The site on this NUDIX domain-containing protein from Halobaculum posed a problem of mixed chemistry. Acidic side chains and arginines shared the surface with tyrosine and proline rings and the exposed backbone of a strand, so a binder had to accommodate both charges, nonpolar patches and main-chain hydrogen bonding within one small area. Nothing was tested at the bench; all structures and binding effects came from a model.

Target sequence: MADSYVVNVDAAVYRLRDGDPEYLLIERGAEEEHAGGTLGLPGGTMEAAPGDSDPIESTVRRELMEEVAVEVDGVRVVTSGVFELDTGEPCLNVVCLAEHATGDPYPATPDEVAAVGWYTLDRVADDEDVPGFTRGHVEAAEAKRSRID

Starting minibinder, 73 residues: MQRYTVDELVRILEEAGVDPELIERMLARFAAFQGRDELEEVELRIRETPDLTIFEGPGDDPGSSVVYAVPRR

Here is the predicted structure of the unmutated complex.
């Protein structure tokens, strides 16, 4: 059994254009272990101390500002799963939904993020650089988003 | 936004030290967002901060864009 888990948080950040959602996807930087050009959600490892409240939300907000320079509202958990890091450590990945509030996104930390863009659902579905797990997370986030509205 | 030939953009990116593989991905991504298989010219907004050169390419969808940033040389 695992003694502890690394916790990672990803954010499906959306905006509405004429009632149609677009999601923020990133291409990770060259220092990351990616096939070149693969697209994913912004996010990162949760950092929290005992006594901190809302560590998932605070991690989402910190990572979004650091990676893509945006602020969001309404952080909600969508889904979670467990996978194994390259180090062998188990990781709980938490996917959240959040609404874009302010900031025009750009890669604020190019070591970590090479590109960021707003992707329509059609672009998410059709883009060869979107892996199945990213597509699945966006679909789950969109299902939740549409029920809230 | 300004229009750049592919040759002009490649030269700008090479001078910024961008790796050739990334240059090719950037061109392909900008073209895809602008609704084309290949571009002779690319519409971009290029701007600089003290640490970064930022390349923003519009999409053919209203409001869509893709943004790359590289460290300044």
């Amino acid at each position: 059994m695992a003694d502890s888990y690394v916790v990672n948080v990803d954010a499906a950040v959306y905006r509405l254009r004429d009632g149609d959602p677009e999601y923020l996807l990133i291409e990770r930087g060259a220092e990351e272990e990616h096939a070149g050009g693969t697209l994913g959600l912004p996010g990162g490892t949760m950092e929290a101390a005992p006594g901190d409240s809302d560590p998932i939300e605070s991690t989402v907000r910190r990572e979004l500002m650091e990676e893509v320079a945006v602020e969001v509202d309404g952080v909600r958990v969508v889904t979670s799963g467990v996978f194994e890091l390259d180090t062998g450590e188990p990781c709980l990945n938490v996917v959240c939904l959040a609404e874009h509030a302010t900031g025009d996104p750009y890669p604020a930390t190019p070591d970590e993020v090479a590109a960021v863009g707003w992707y329509t659902l059609d672009r998410v579905a059709d883009d060869e650089d979107v892996p199945g797990f990213t597509r699945g997370h966006v679909e789950a986030a969109e299902a939740k988003r549409s029920r809230i509205d | 936004m300004q229009r750049y030939t592919v040759d002009e953009l490649v030269r700008i990116l090479e001078e910024a030290g961008v790796d050739p593989e990334l240059i090719e991905r950037m061109l392909a991504r900008f073209a895809a967002f602008q609704g084309r298989d290949e571009l002779e010219e690319v519409e971009l907004r290029i701007r600089e901060t003290p640490d970064l050169t930022i390349f923003e390419g519009p999409g053919d969808d209203p409001g869509s864009s893709v943004v790359y940033a590289v460290p300044r040389r």

The binder met the target with its second helix, its third and fourth strands, and the loop between those strands. Every mutation was made in the binder, and each mutant was compared with the parent, meaning the best design up to that point.

Swapped into the starting design, Y68->F impaired predicted binding. The tyrosine, on the binder's fourth strand, had rested against target A115 and hydrogen bonded to target E27. Phenylalanine kept the A115 contact but had no hydroxyl to offer the carboxylate, a plausible source of the loss.

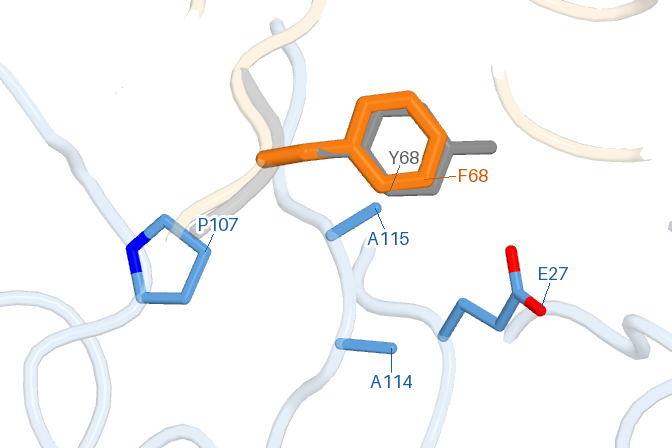
Y68->F near target E27 and A115, with the old side chain in gray, the new one in orange and target residues in blue. In every panel, a dashed line is a polar contact in that particular model; the description keeps to bonds found in a majority of the models.

V67->F was expected to weaken the complex severely. On the same strand, the valine had fitted against target Y106 and P107 while its backbone paired with that of target V116. The mutant could not be placed reliably, so its contacts were unknown. A phenyl ring was probably too bulky where two backbones came so close.

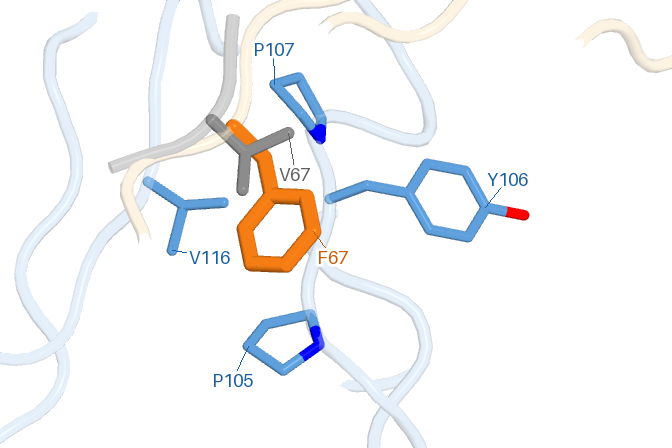
V67->F with target Y106, P107 and V116.

With R25->N, predicted binding went down. The arginine had reached from the binder's second helix to form a salt bridge with target E27 and lie across the target's G36 and G37. Asparagine, shorter and neutral, kept no lasting hold on the target, which suggested a need for reach, charge or both.

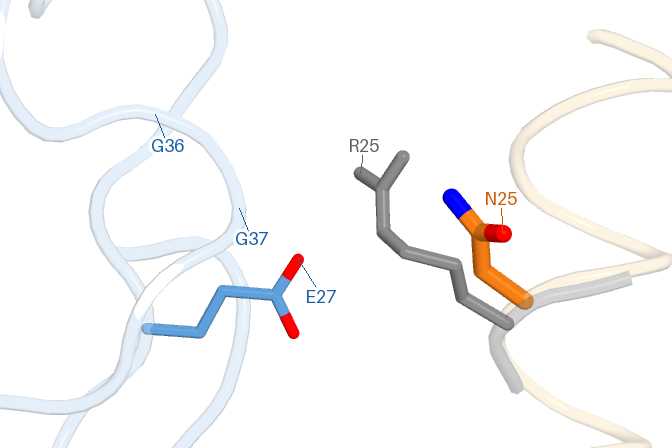
R25->N with target E27, G36 and G37.

Introducing D60->K also impaired binding in the model. This loop aspartate had formed a salt bridge with target R123, and lysine, carrying the same charge as the arginine, found no replacement partner. A backbone hydrogen bond to R123 also shifted from binder F33 to binder A32. Losing the charge pair was the likeliest cost.

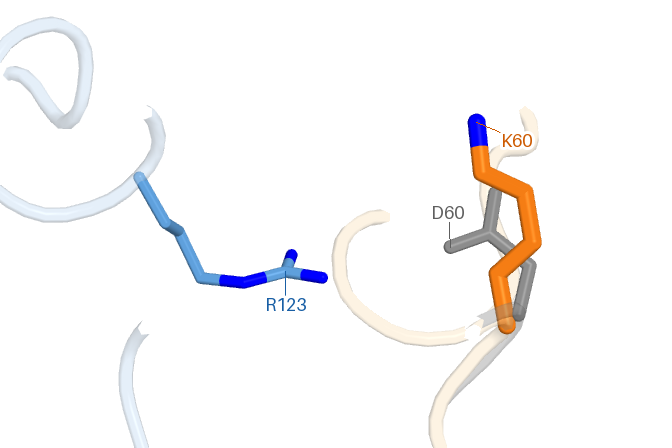
D60->K with target R123.

A32->Q was expected to leave the strength of the complex about unchanged. The alanine, in the second helix, had only grazed target R123. Glutamine hydrogen bonded to target D127 and, through its backbone, to R123, but binder R29 lost its salt bridge with target E27 and its contact with target L39. Gains and losses may have cancelled, and the parent was retained.

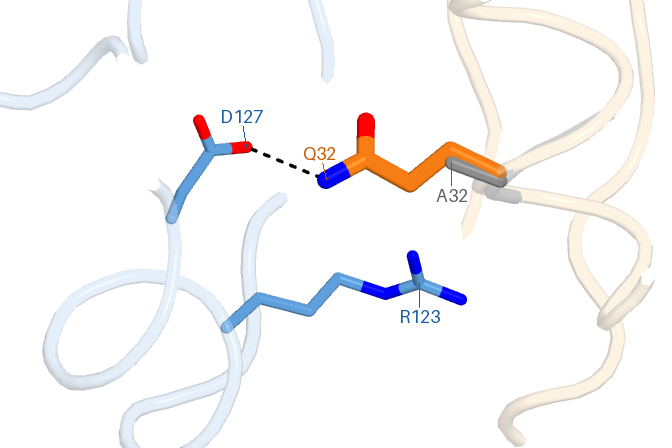
A32->Q with target R123 and D127.

Computed binding fell with R25->A. Like asparagine, alanine gave up the arginine's contacts with target E27, G36 and G37. Binder R29 also lost its hydrogen bond to the backbone of target G37, and binder Y68 its bond to E27. The long cationic side chain seemed to help organize its neighbours as well as making contacts of its own.

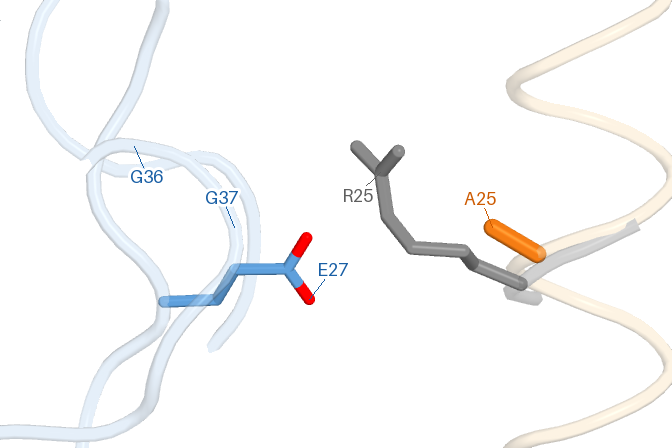
R25->A with target E27, G36 and G37.

Placed in the parent, Q34->E boosted predicted binding. Neither residue at this second-helix position engaged the target consistently, so any effect was presumably indirect. Binder D60 gained contact with target Y119 and hydrogen bonds to the side chain and backbone of target T120. Meanwhile binder R29 let go of target L39 and D127, and binder F33 lost its backbone bond to target R123. A better-seated loop may have outweighed those losses, though the contacts did not show how the glutamate brought that about. This mutant became the parent.

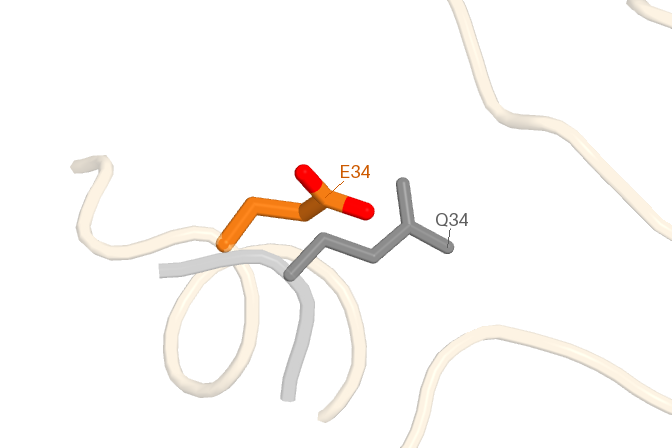
Q34->E, with no target residue near enough to be drawn.

V67->I was expected to weaken the complex. Isoleucine preserved both the valine's fit against target Y106 and P107 and its backbone pairing with target V116, and the only loss was the contact between binder R25 and target G37. That explained little. Taken with the phenylalanine result, it hinted that the position had no room for even one more carbon.

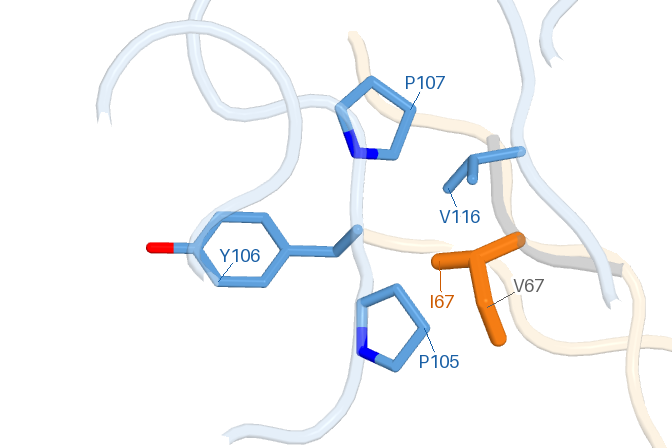
V67->I with target Y106, P107 and V116.

Modelled binding declined with F33->N. The phenylalanine, in the second helix, had nestled against target Y119 and R123, whereas asparagine made no persistent contact. Binder R25 also came away from target G36 and G37. A small amide apparently could not replace the broad nonpolar face that suited a tyrosine ring and the flank of an arginine.

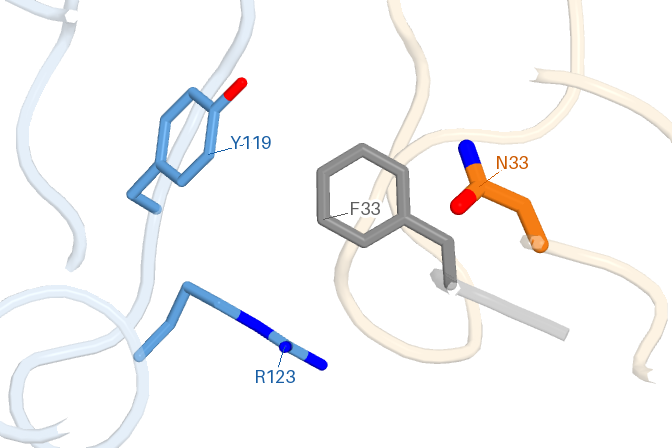
F33->N with target Y119 and R123.

Swapped into the parent, D7->E did not appreciably alter predicted binding. The position lay in the binder's first helix, and neither acid engaged the target. Lengthening a side chain away from the interface while keeping its charge gave little reason for a change, and the mutation was not kept.

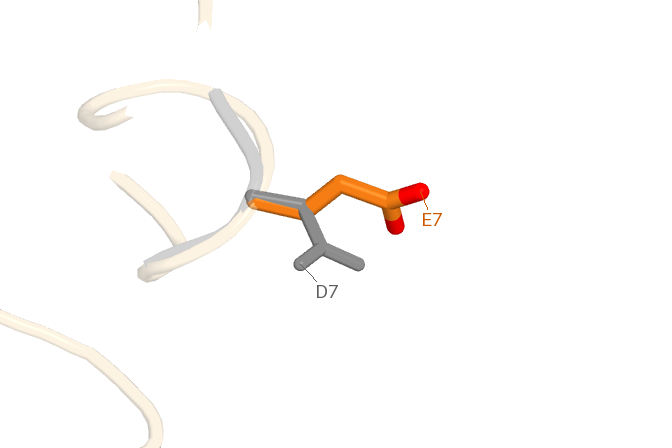
D7->E, which had no target residue close enough to show.

A69->P was predicted to weaken the complex greatly. The alanine, on the fourth strand, had sat against target P107, and the model found no dependable arrangement for the mutant. Proline removes a backbone NH and restricts the main chain, so it may have distorted the strand or crowded a spot that only fitted a methyl group.

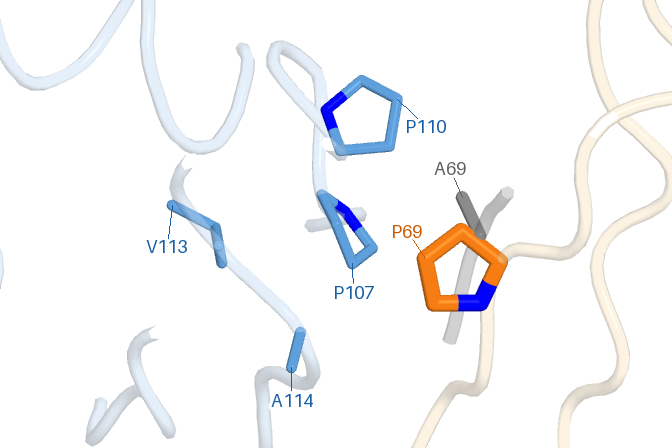
A69->P with target P107, P110, V113 and A114.

With Y68->I, binding was computed to drop. In this parent the tyrosine's only consistent partner was target A115, which isoleucine also touched. Elsewhere, binder L52 gained contact with target A108, and binder D61 formed salt bridges with target R15 and R17. However, binder F33 and D60 both lost target Y119, and D60 lost its bond to the backbone of target T120. Since the parent no longer showed a steady bond from Y68 to target E27, that bond could not account for both substitutions; the whole tyrosine may have helped set how the binder sat.

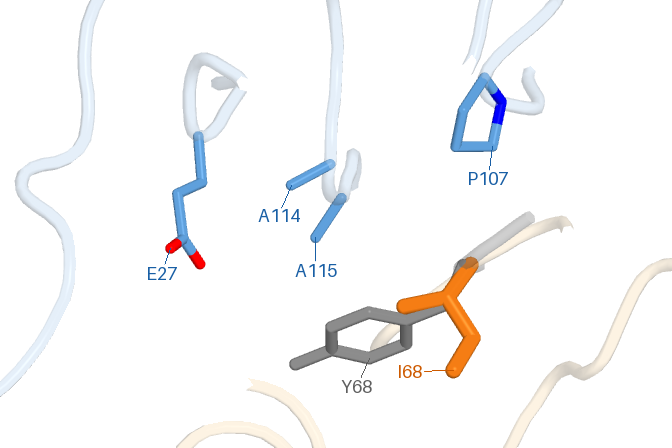
Y68->I with target E27, A114 and A115.

Adding A32->R to the parent boosted binding in the model. Where alanine had just brushed target R123, arginine extended to an acidic loop, forming salt bridges with target D127, E128 and D129 and lying along E128. No contacts were lost elsewhere. Neutral glutamine had reached D127 in the earlier parent without a net benefit, so positive charge probably mattered as well as length. The mutant, now carrying A32->R/Q34->E, became the parent.

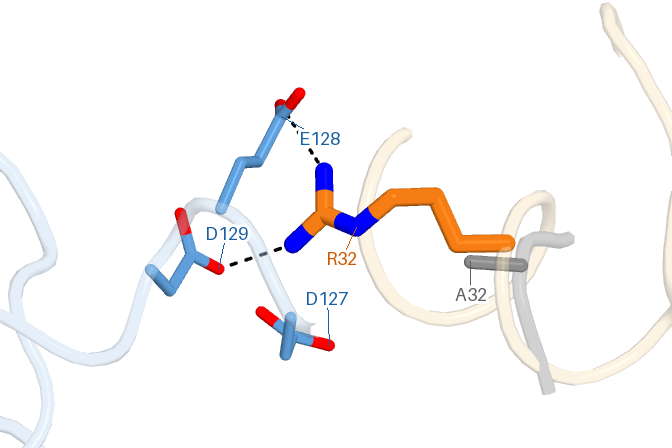
A32->R with target D127, E128 and D129.

A69->F was expected to weaken the complex drastically. As with proline, the model could not settle on a binding arrangement, leaving nothing to compare with the alanine's contact with target P107. These very different replacements were both larger than alanine, consistent with a tight space between the binder strand and the target's proline-rich loop.

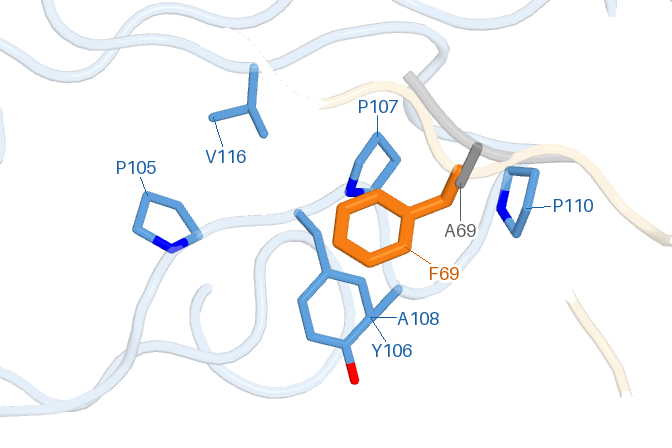
A69->F laid onto the earlier design's pose, with target Y106, P107, A108 and P110.

Predicted binding went down with P62->Q. The loop proline had made a backbone hydrogen bond to target R17, which glutamine exchanged for simple contact with that residue. Binder F33 regained its backbone bond to target R123, but binder D60 lost its hydrogen bonds and packing with target T120. The rigid proline may have held the loop in a shape that presented D60 well.

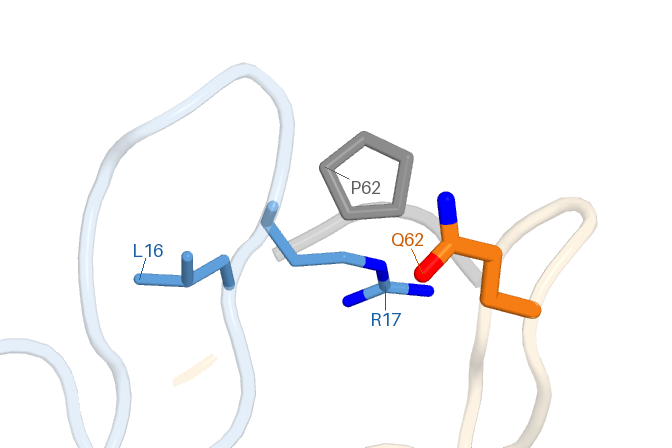
P62->Q with target L16 and R17, the old binder laid onto the new pose.

Put into the parent, F33->D sharply impaired predicted binding. Aspartate formed a salt bridge with target R123 but gave up the ring's packing against it and target Y119. Binder R29 left target E27 and G37 for target Y119 and D127, which brought it close to the like charge of R123. Together with the asparagine result, this suggested that nonpolar bulk was worth more here than a polar group, even a complementary charge.

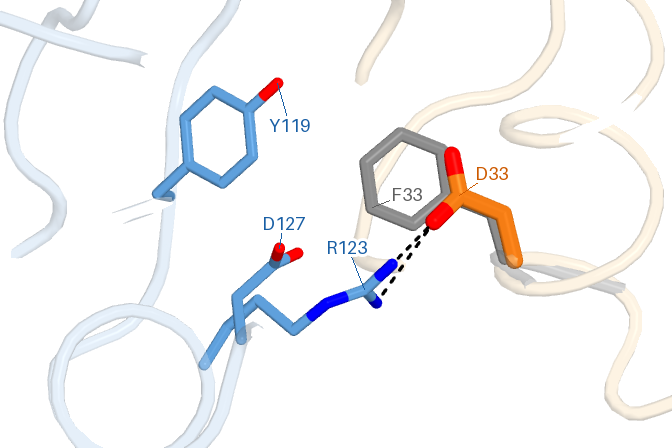
F33->D with target Y119, R123 and D127.

S64->D was expected to weaken the complex by a large margin. In the parent, this loop serine hydrogen bonded to target R15 and R17. An acid might have seemed a natural partner for arginines, yet aspartate hardly touched them. Binder G63 gained a backbone bond to R15, while binder D60 lost its hold on target T120. The loop probably depended on the serine's particular geometry, and nearby target E22 may also have repelled the carboxylate.

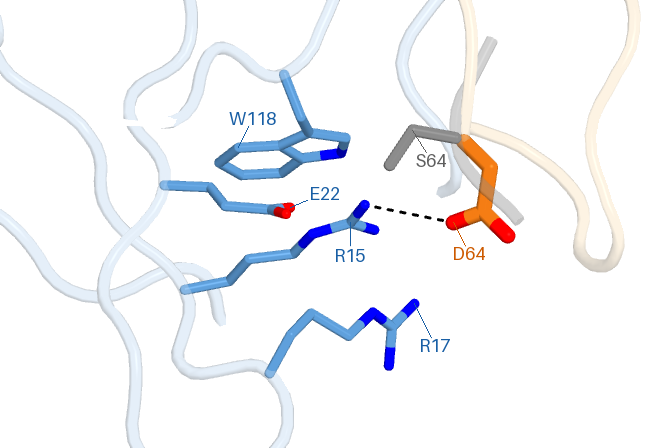
S64->D with target R15, R17, E22 and W118.

With S64->G, computed binding also fell, though less steeply. Glycine lost the serine's hydrogen bonds to target R15 and R17 and only skimmed target R15 and W118. Binder F33 recovered its backbone bond to target R123, but binder D60 again lost target T120. That both replacements cost the same T120 contacts suggested that the serine hydroxyl helped position the whole loop.

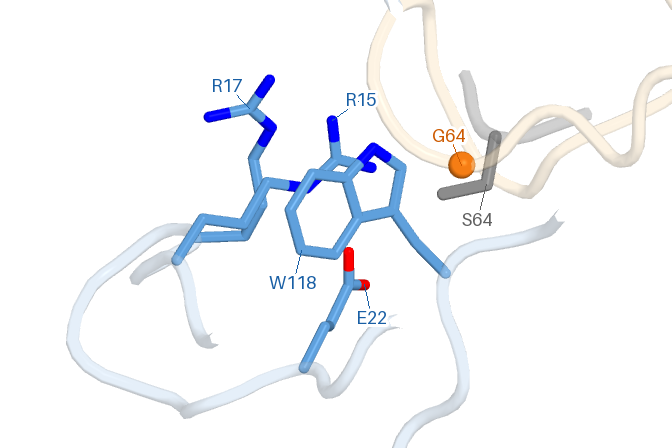
S64->G with target R15, R17, E22 and W118.

The best design overall was A32->R/Q34->E. It was predicted to bind better than the starting design, and its interface was modelled with confidence.

Final sequence: MQRYTVDELVRILEEAGVDPELIERMLARFARFEGRDELEEVELRIRETPDLTIFEGPGDDPGSSVVYAVPRR

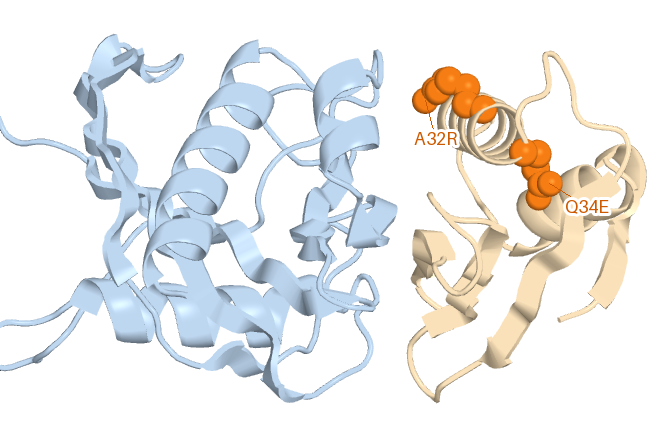
The whole final complex, with the target in pale blue, the binder in pale orange and the side chains that differ from the start as orange spheres.

On the binder's second helix, the predictions favored long, positive side chains facing the target's acids: R25 at target E27, and R32 at target D127, E128 and D129. Binder R29 bridged target E27 and D129 but was never varied. Position 33 did best as an aromatic ring against target Y119 and R123, with small polar or acidic residues disfavored. Glutamate was preferred to glutamine at 34, apparently through an indirect effect.

Along the fourth strand, the predictions favored a close fit. Binder V67 paired its backbone with target V116 and, like binder A69, lay against target P107; larger residues at either position, including proline at 69, were the ones to avoid. Tyrosine at 68, beside target A115, outperformed both phenylalanine and isoleucine. Binder L52, I54 and P71 added nonpolar contact around target Y106 and P110, though their importance went untested.

In the binder's loop, the predictions favored an acid at 60 for target R123 and T120, with proline at 62 and serine at 64 to meet target R17 and R15. They disfavored reversing the charge at 60, or making substitutions that pulled D60 away from target T120. New salt bridges paid off in the model when the existing contacts survived, and not when they came at the expense of the packing against target Y119.